# Nanobody edits against the NlpE N-terminal domain of a Vitreoscilla protein

The starting design is a 121-residue nanobody (VHH) that settles into no well-defined position on its target, the copper resistance protein NlpE N-terminal domain-containing protein from Vitreoscilla. All structures and changes in binding described here come from computation, not experiment.

Target sequence: MKTLSFALACSFFLAACQYRTHAQIAANHARHQDHDHMREHLAYSMTGDTAENSLDWAGLYVGHIPCPECDSIRIDLELRPDKTYHLQEQHLTENRIHHQQQFTGRFEFDARQPSLIRLDAQAAQRIFFIGEGYAEARNRQTGAPLSNERSYRIAQIKAY

Starting nanobody: QVQLVESGGGLVQAGDSLRLSCAASGLTFSNYPVGWFRQAPGREREFVASISVLGTTNYGTDSVKGRFAISRDNAKNTMYLQMNSLKPEDTAVYYCAANGPYGLRYDYDYWGQGTQVTVSS

Co-folded model of the target and the binder:
Amino acid sequence: MKTLSFALACSFFLAACQYRTHAQIAANHARHQDHDHMREHLAYSMTGDTAENSLDWAGLYVGHIPCPECDSIRIDLELRPDKTYHLQEQHLTENRIHHQQQFTGRFEFDARQPSLIRLDAQAAQRIFFIGEGYAEARNRQTGAPLSNERSYRIAQIKAY
Amino acid sequence: QVQLVESGGGLVQAGDSLRLSCAASGLTFSNYPVGWFRQAPGREREFVASISVLGTTNYGTDSVKGRFAISRDNAKNTMYLQMNSLKPEDTAVYYCAANGPYGLRYDYDYWGQGTQVTVSS
């Protein structure tokens, strides 16, 4: 039984962790919920389940995402345990590479949305959501999904 | 840190030409869709022109198409907007912008501070 497991279930628990609230649902009443249920988020242990502490996030992710002006972009993303990365992007049309680029650097888990990682300025601060066995490219400014209709997920093909 | 810096704006007369430049630091233009937007007083910002990673150009309105030309010099990490046959209605602050990776058309993450273009009749 997980002692700290509100794993992955509720985005409202992803509030800024350094501010120790986590799930500051301020419009709540002073009922039983305010007094008892959320006291487990004490100041001394401000951590909850996050992608960093709950998932085998290190490894190699590969997949194809939508391309507005080509058939697809192939993404090869390597996340290393020391928080470094390698990212390769290949713009493909009819199985041919029309453009490719590579980035290396460091990444961090986002303090306000702990399932997101942010690559450094070398990769223009690209954001990926880290899920169970996959990553998903996200809007860099908001962390939101890029589309409701097209998949931006890449599969973890090797875990370290 | 990504910075985009526009230059080349100014006051010109109708019929004149003007070339805007946008220099980037912290971001390699050839790896991102990049473009120009403008905003006249009291109006919403409007799309002027873009150039994709693959070099495909797009223009906002018919009045811009044929008079303006976007280009990119990857060796200088600089984008240009050549504006010909300028009209008073081209008066605006012009912004360069770079799209975020994997972003939708017109979903630009990085913006310059803008350069004023004023066209007198």
């Amino acid at each position: 039984m997980k002692t700290l497991s509100f794993a992955l279930a509720c985005s409202f628990f992803l509030a800024a962790c350094q501010y120790r609230t986590h799930a500051q649902i301020a419009a709540n009443h002073a009922r039983h919920q305010d007094h008892d249920h959320m006291r487990e988020h004490l100041a001394y242990s401000m951590t909850g389940d996050t992608a960093e502490n709950s998932l085998d996030w290190a490894g190699l992710y590969v997949g194809h995402i939508p391309c507005p002006e080509c058939d697809s972009i192939r993404i090869d993303l390597e996340l290393r345990p020391d928080k470094t990365y390698h990212l390769q992007e290949q713009h493909l049309t009819e199985n041919r590479i029309h453009h490719q680029q590579q980035f290396t650097g460091r990444f961090e888990f986002d303090a306000r949305q702990p399932s997101l990682i942010r690559l450094d300025a070398q990769a223009a601060q690209r954001i990926f959501f880290i899920g169970e066995g996959y990553a998903e490219a996200r809007n860099r400014q908001t962390g939101a999904p890029l589309s409701n209709e097209r998949s931006y997920r890449i599969a973890q093909i090797k875990a370290y | 840190q990504v910075q985009l810096v526009e230059s080349g704006g100014g006051l010109v007369q109708a019929g004149d030409s003007l070339r805007l430049s946008c220099a980037a630091s912290g971001l390699t233009f050839s790896n991102y869709p990049v473009g120009w937007f403008r905003q006249a007083p009291g109006r919403e910002r409007e799309f002027v022109a873009s150039i994709s990673v693959l070099g495909t150009t797009n223009y906002g309105t018919d009045s811009v198409k044929g008079r303006f030309a976007i280009s990119r010099d990857n060796a200088k990490n600089t984008m240009y907007l050549q504006m010909n046959s300028l009209k008073p209605e081209d008066t605006a602050v012009y912004y360069c912008a770079a799209n975020g990776p994997y972003g939708l058309r017109y979903d630009y993450d990085y913006w310059g501070q803008g350069t004023q273009v004023t066209v007198s009749s």

Residues are numbered sequentially along each chain, not by an antibody scheme. They belong to the nanobody unless identified as the target's.

## Phenylalanine in place of Tyr102

Phenylalanine in place of Tyr102, in CDR3, is predicted to be harmful. The edit removes only a hydroxyl group, but neither design is placed reliably enough to show why that matters.

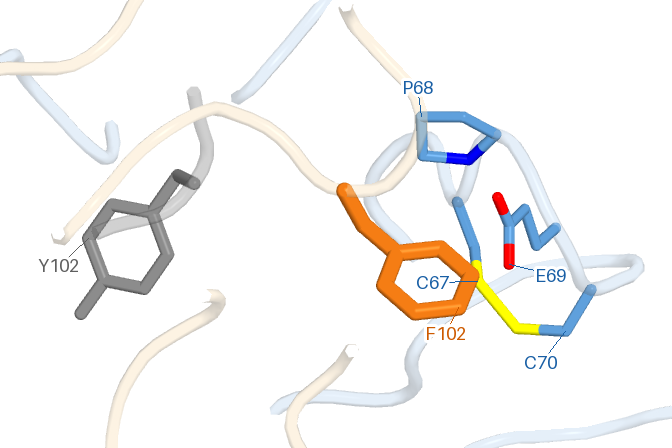
Phenylalanine in place of Tyr102 near target Cys67, Pro68, Glu69 and Cys70, with the old side chain gray, the new one orange and target residues blue. Each close-up shows one of several predicted models, with close polar atoms joined by dashes; the discussion ignores those that don't recur across predictions.

## Glutamate in place of Tyr32, phenylalanine in place of Tyr110

Glutamate in place of Tyr32 (CDR1) with phenylalanine in place of Tyr110 (CDR3) is predicted to be neutral. The binding position remains uncertain, so this says little about either tyrosine, and both stay.

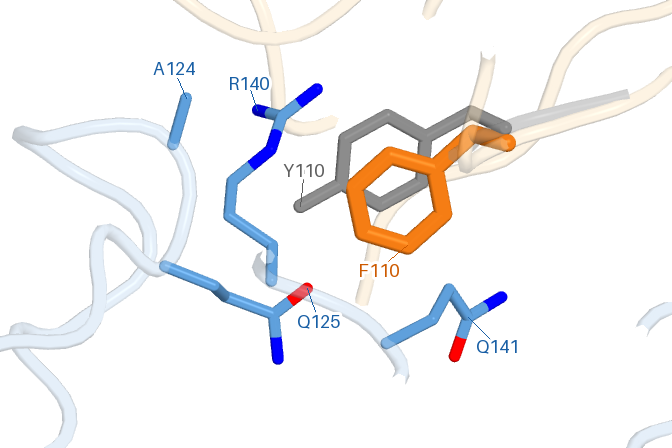
Phenylalanine in place of Tyr110, with target Ala124, Gln125, Arg140 and Gln141.

## Glycine in place of Ser30, lysine in place of Asn31

Glycine in place of Ser30 and lysine in place of Asn31, both in CDR1, are together predicted to be harmless. Lys31 rests against target Phe103, while Gly30 finds no consistent partner. With no clear gain, neither is kept.

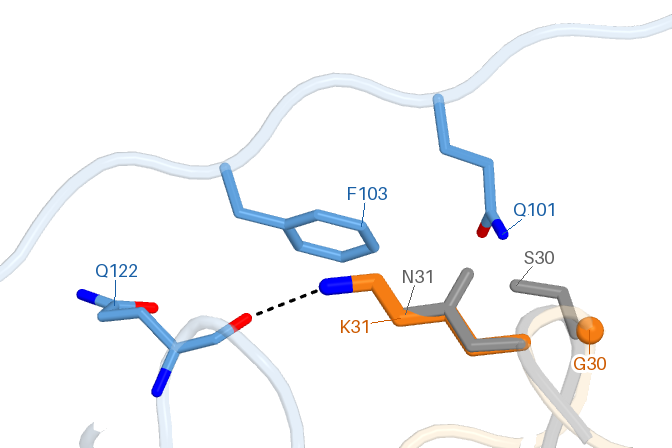
Gly30 and Lys31 in place of serine and asparagine, with target Gln101, Phe103 and Gln122.

## Glutamine in place of Asp109

For glutamine in place of Asp109, in CDR3, the predicted effect is positive. The nanobody now has a defined position, in which the backbone of Gln109 hydrogen-bonds to target Arg140 and Gln141 and its side chain bonds to the Arg140 backbone. An amide can donate hydrogen bonds where a carboxylate cannot, which may suit this target loop. The mutant becomes the best design so far.

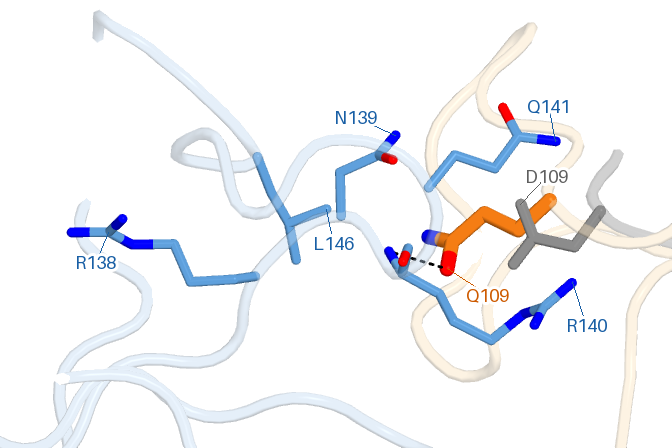
Glutamine in place of Asp109, with target Asn139, Arg140 and Gln141.

## Proline in place of Leu54

With proline in place of Leu54, in CDR2, the mutant is a poorer predicted binder. Leucine lies against target Glu69 and His98, whereas the proline mutant cannot be placed reliably. The design may depend on those leucine contacts at this stage.

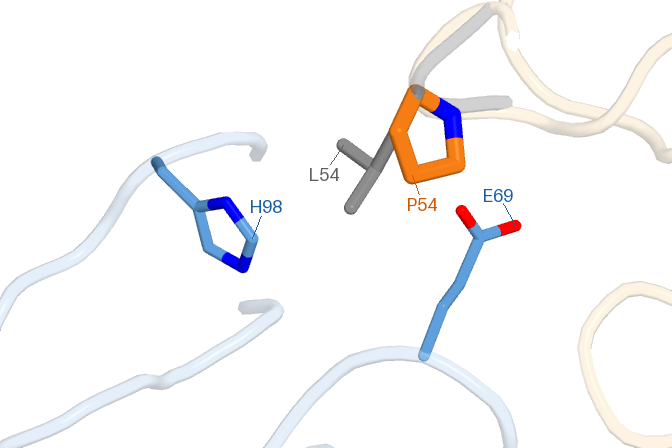
Proline in place of Leu54, with target Glu69 and His98.

## Glycine in place of Ser52, proline in place of Leu54

Glycine in place of Ser52 plus proline in place of Leu54 is predicted to be strongly deleterious. CDR2 gives up both the leucine and the serine's hydrogen bond to target Glu69, and the position is again undefined. The drop exceeds that with proline alone, suggesting that Ser52 contributes.

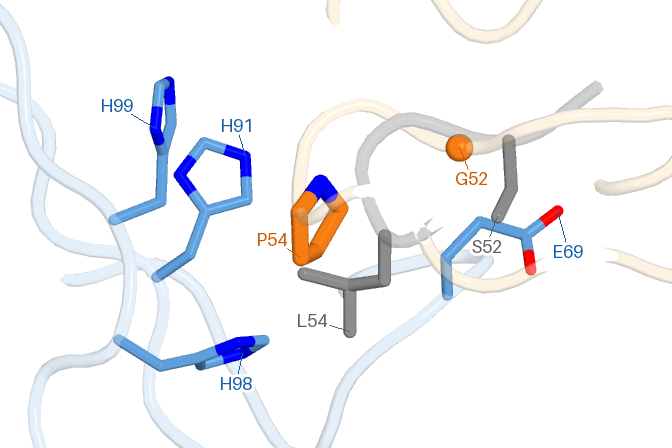
Gly52 and Pro54 in place of serine and leucine, with target Glu69, His91, His98 and His99.

## Leucine in place of Gly100, glutamine in place of Leu104

Leucine in place of Gly100 and glutamine in place of Leu104, both in CDR3, give a much better predicted binder. Leu100 meets target Arg126, whose long side chain offers some nonpolar surface, where glycine had no lasting contact. Position 104 trades packing against target Leu146 and Tyr152 for a hydrogen bond to the Leu146 backbone.

The nanobody also shifts. Val53 and Pro101 reach target His91, Pro101 leaves target Arg126, Tyr102 moves from target Ile75 to Leu146, and Leu54 leaves target Glu69. The gain cannot be divided between the edits, and both are carried forward.

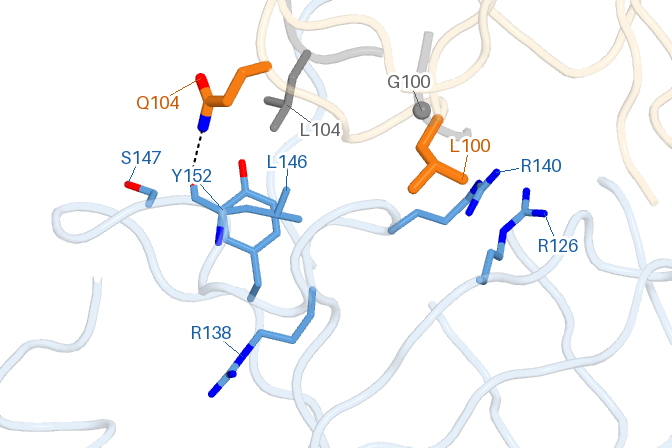
Leu100 and Gln104 in place of glycine and leucine, with target Arg126, Leu146 and Tyr152.

## Tyrosine in place of Leu100

The predicted effect of tyrosine in place of Leu100 is strongly negative. Tyrosine keeps the contact with target Arg126, adds target Arg140, and hydrogen-bonds to the backbone of target Ile127 and Arg138. However, Val53 and Pro101 lose target His91, and Tyr102 returns from target Leu146 to Ile75. The larger ring apparently gains local contacts at the expense of the wider fit.

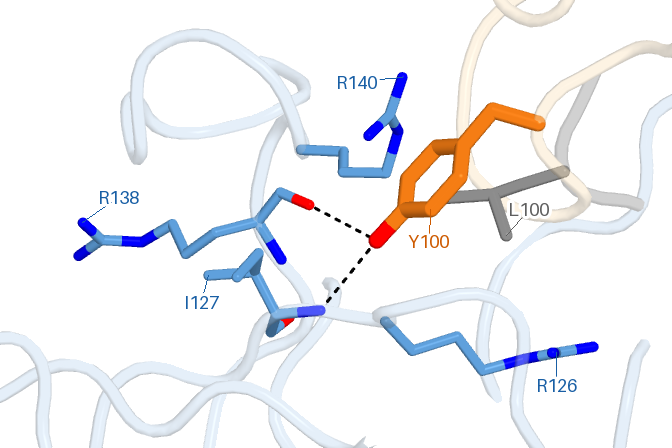
Tyrosine in place of Leu100, with target Arg126, Ile127, Arg138 and Arg140.

## Methionine in place of Gly103

Methionine in place of Gly103, in CDR3, is predicted to be deleterious. Glycine only grazes target Pro68, while methionine presses against target Leu146. In the shifted complex, Gln104 loses its bond to the Leu146 backbone and Gln109 leaves target Asn139. A bulky side chain here seems to displace useful neighbors.

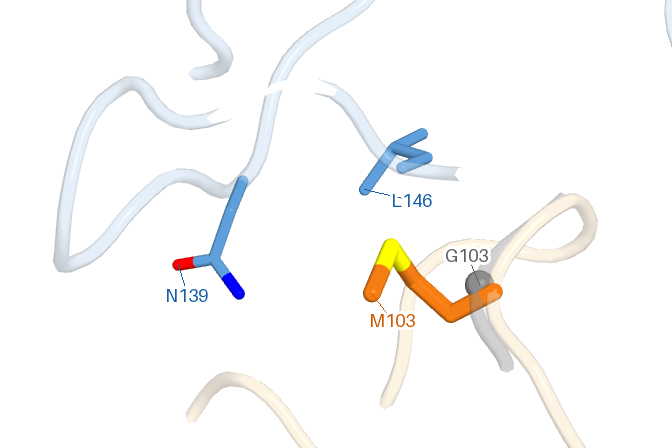
Methionine in place of Gly103, with target Asn139 and Leu146.

## Alanine in place of Leu54, leucine in place of Gly103

Combining alanine in place of Leu54 with leucine in place of Gly103 yields a much poorer predicted binder. Ala54 loses the contact with target His98. Leu103 meets target Leu146, as methionine did, and the Gln104 hydrogen bond again disappears. CDR1 also loses contacts with target His99 and Arg126. Crowding at position 103 is a plausible cause, though alanine may share the cost.

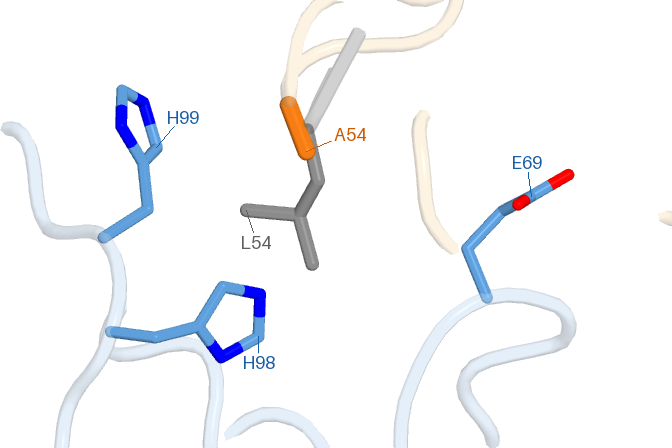
Alanine in place of Leu54, with target Glu69, His98 and His99.

## Phenylalanine in place of Leu54, glycine in place of Tyr102

Phenylalanine in place of Leu54 with glycine in place of Tyr102 is predicted to be very harmful, and the mutant has no dependable placement. In the best design so far, Leu54 touches target His98, while Tyr102 sits among target Ile65, Ile73, Ala137, Leu146 and Tyr152. Emptying that largely hydrophobic site is the likelier cause, but the edits are not separated.

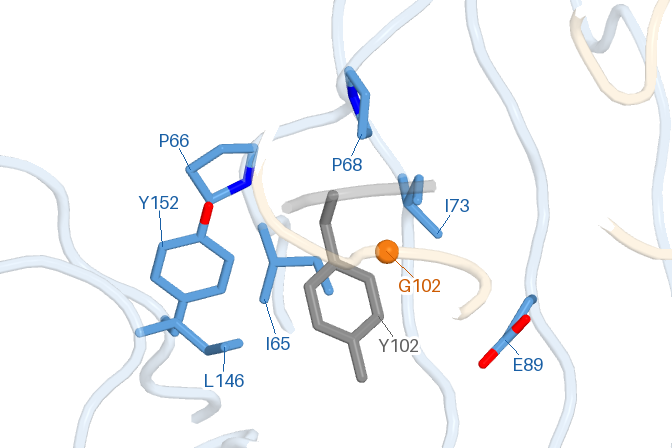
Glycine in place of Tyr102, with target Ile65, Ile73, Leu146 and Tyr152.

## Phenylalanine in place of Tyr32, histidine in place of Tyr110

Phenylalanine in place of Tyr32 and histidine in place of Tyr110 have a large negative predicted effect. Lacking the hydroxyl, Phe32 loses its hydrogen bond and packing with target Arg126 and lies against target Phe103 and Ala124. Asn31 loses its bonds to target His99 and Gln101 as the nanobody moves. His110 preserves the tyrosine's contacts with target Ala124 and Arg140 and adds a hydrogen bond to the latter, so suspicion falls mainly on position 32, without proof.

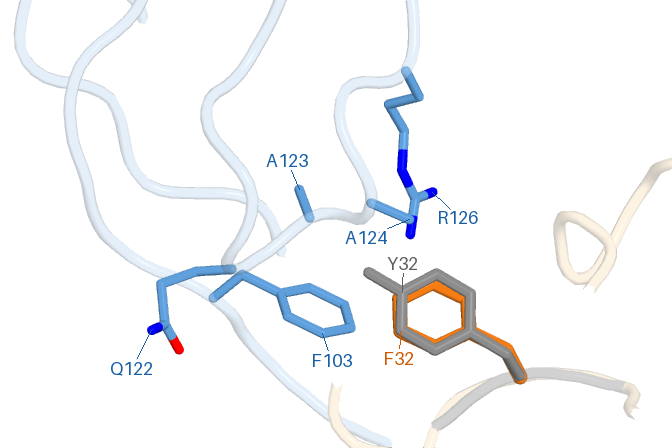
Phenylalanine in place of Tyr32, with target Phe103, Ala124 and Arg126.

## Phenylalanine in place of Gly26, proline in place of Leu54

Phenylalanine in place of Gly26 (CDR1) together with proline in place of Leu54 is predicted to be beneficial. Glycine merely brushes target Ala121 and Ala124, whereas the ring packs against Ala121. Pro54 gives up target His98 and only skims Glu69. The backbones of Val2 and Tyr102 gain hydrogen bonds to target Gln125 and Tyr152, respectively.

Proline alone was unfavorable earlier, but Leu54 has since left target Glu69 and may now matter less. Neither edit is isolated in this setting, and both enter the best design so far.

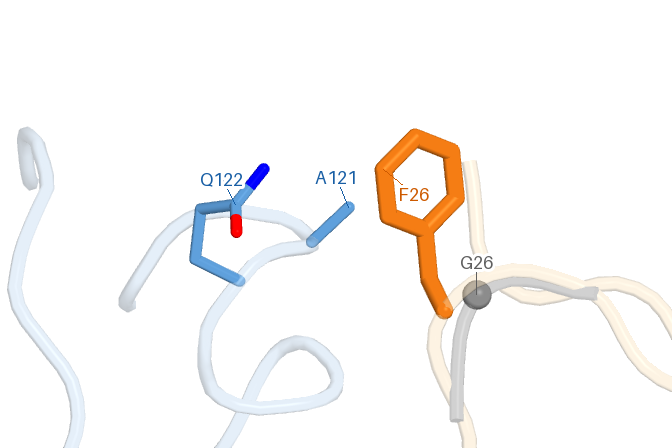
Phenylalanine in place of Gly26, with target Ala121 and Gln122.

## Isoleucine in place of Asn31

Isoleucine in place of Asn31 makes a poorer predicted binder. It touches target Gln101 and Phe103 but cannot reproduce asparagine's hydrogen bonds to target His99 and Gln101, and Ser52 slips off target Glu69. Those bonds appear to matter once the nanobody is seated, which may be why losing asparagine cost nothing in the poorly placed starting design.

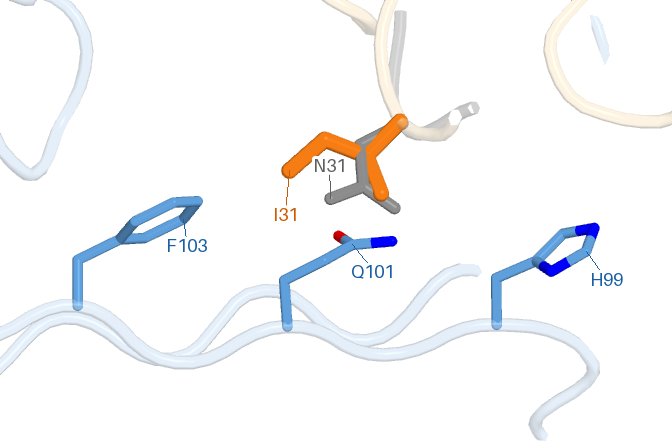
Isoleucine in place of Asn31, with target His99, Gln101 and Phe103.

## Valine in place of Leu100

Valine in place of Leu100 is predicted to be highly deleterious. It still contacts target Arg126, but the complex shifts: Tyr32 loses its packing against that arginine and Val53 its backbone bond to target Glu69, although Arg105 gains a salt bridge to Glu69. With tyrosine also unfavorable, leucine's length and shape may be what keeps the neighboring contacts aligned.

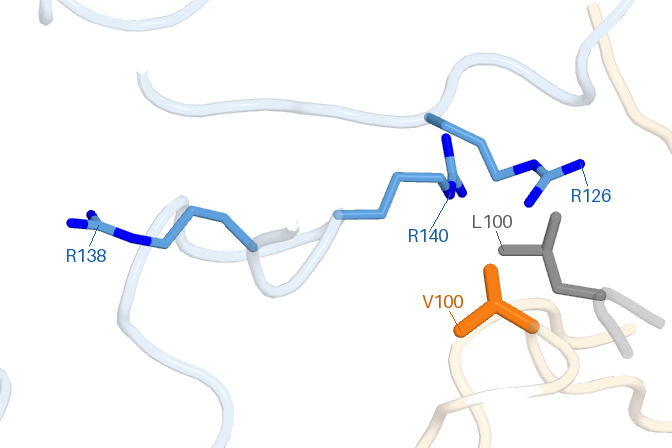
Valine in place of Leu100, with target Arg126, Arg138 and Arg140.

## The final design and what the target favors

The best design overall carries Phe26, Pro54, Leu100, Gln104 and Gln109. It is a much better predicted binder than the start, with a confidently modelled interface.

Final nanobody: QVQLVESGGGLVQAGDSLRLSCAASFLTFSNYPVGWFRQAPGREREFVASISVPGTTNYGTDSVKGRFAISRDNAKNTMYLQMNSLKPEDTAVYYCAANLPYGQRYDYQYWGQGTQVTVSS

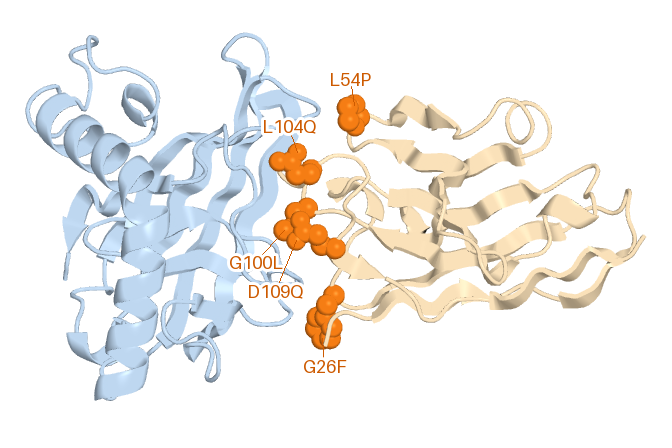
The final complex, with the target pale blue, the nanobody pale orange and side chains that differ from the start as orange spheres.

The predictions favor an interface centered on CDR3: tyrosine at 102 in the hydrophobic site around target Ile65, Ile73 and Leu146, leucine at 100 against target Arg126, and glutamine at 109 bonding to the target Arg140 backbone. Glutamine at 104 and phenylalanine at 26 also fit, though each is supported only as part of a pair.

Around this core, the models favor hydrogen-bonding side chains in CDR1, with Asn31 facing target His99 and Gln101 and Tyr32 facing target Arg126. Ser52 and Val53 hold target Glu69, and Tyr110 spans target Ala124 and Arg140, while the best residue at 54 seems to depend on context.

The predictions argue against bulk at 103, tyrosine or valine at 100, isoleucine at 31, and replacing Tyr102. New local contacts tend not to pay when they pull the rest of the nanobody away from its existing partners.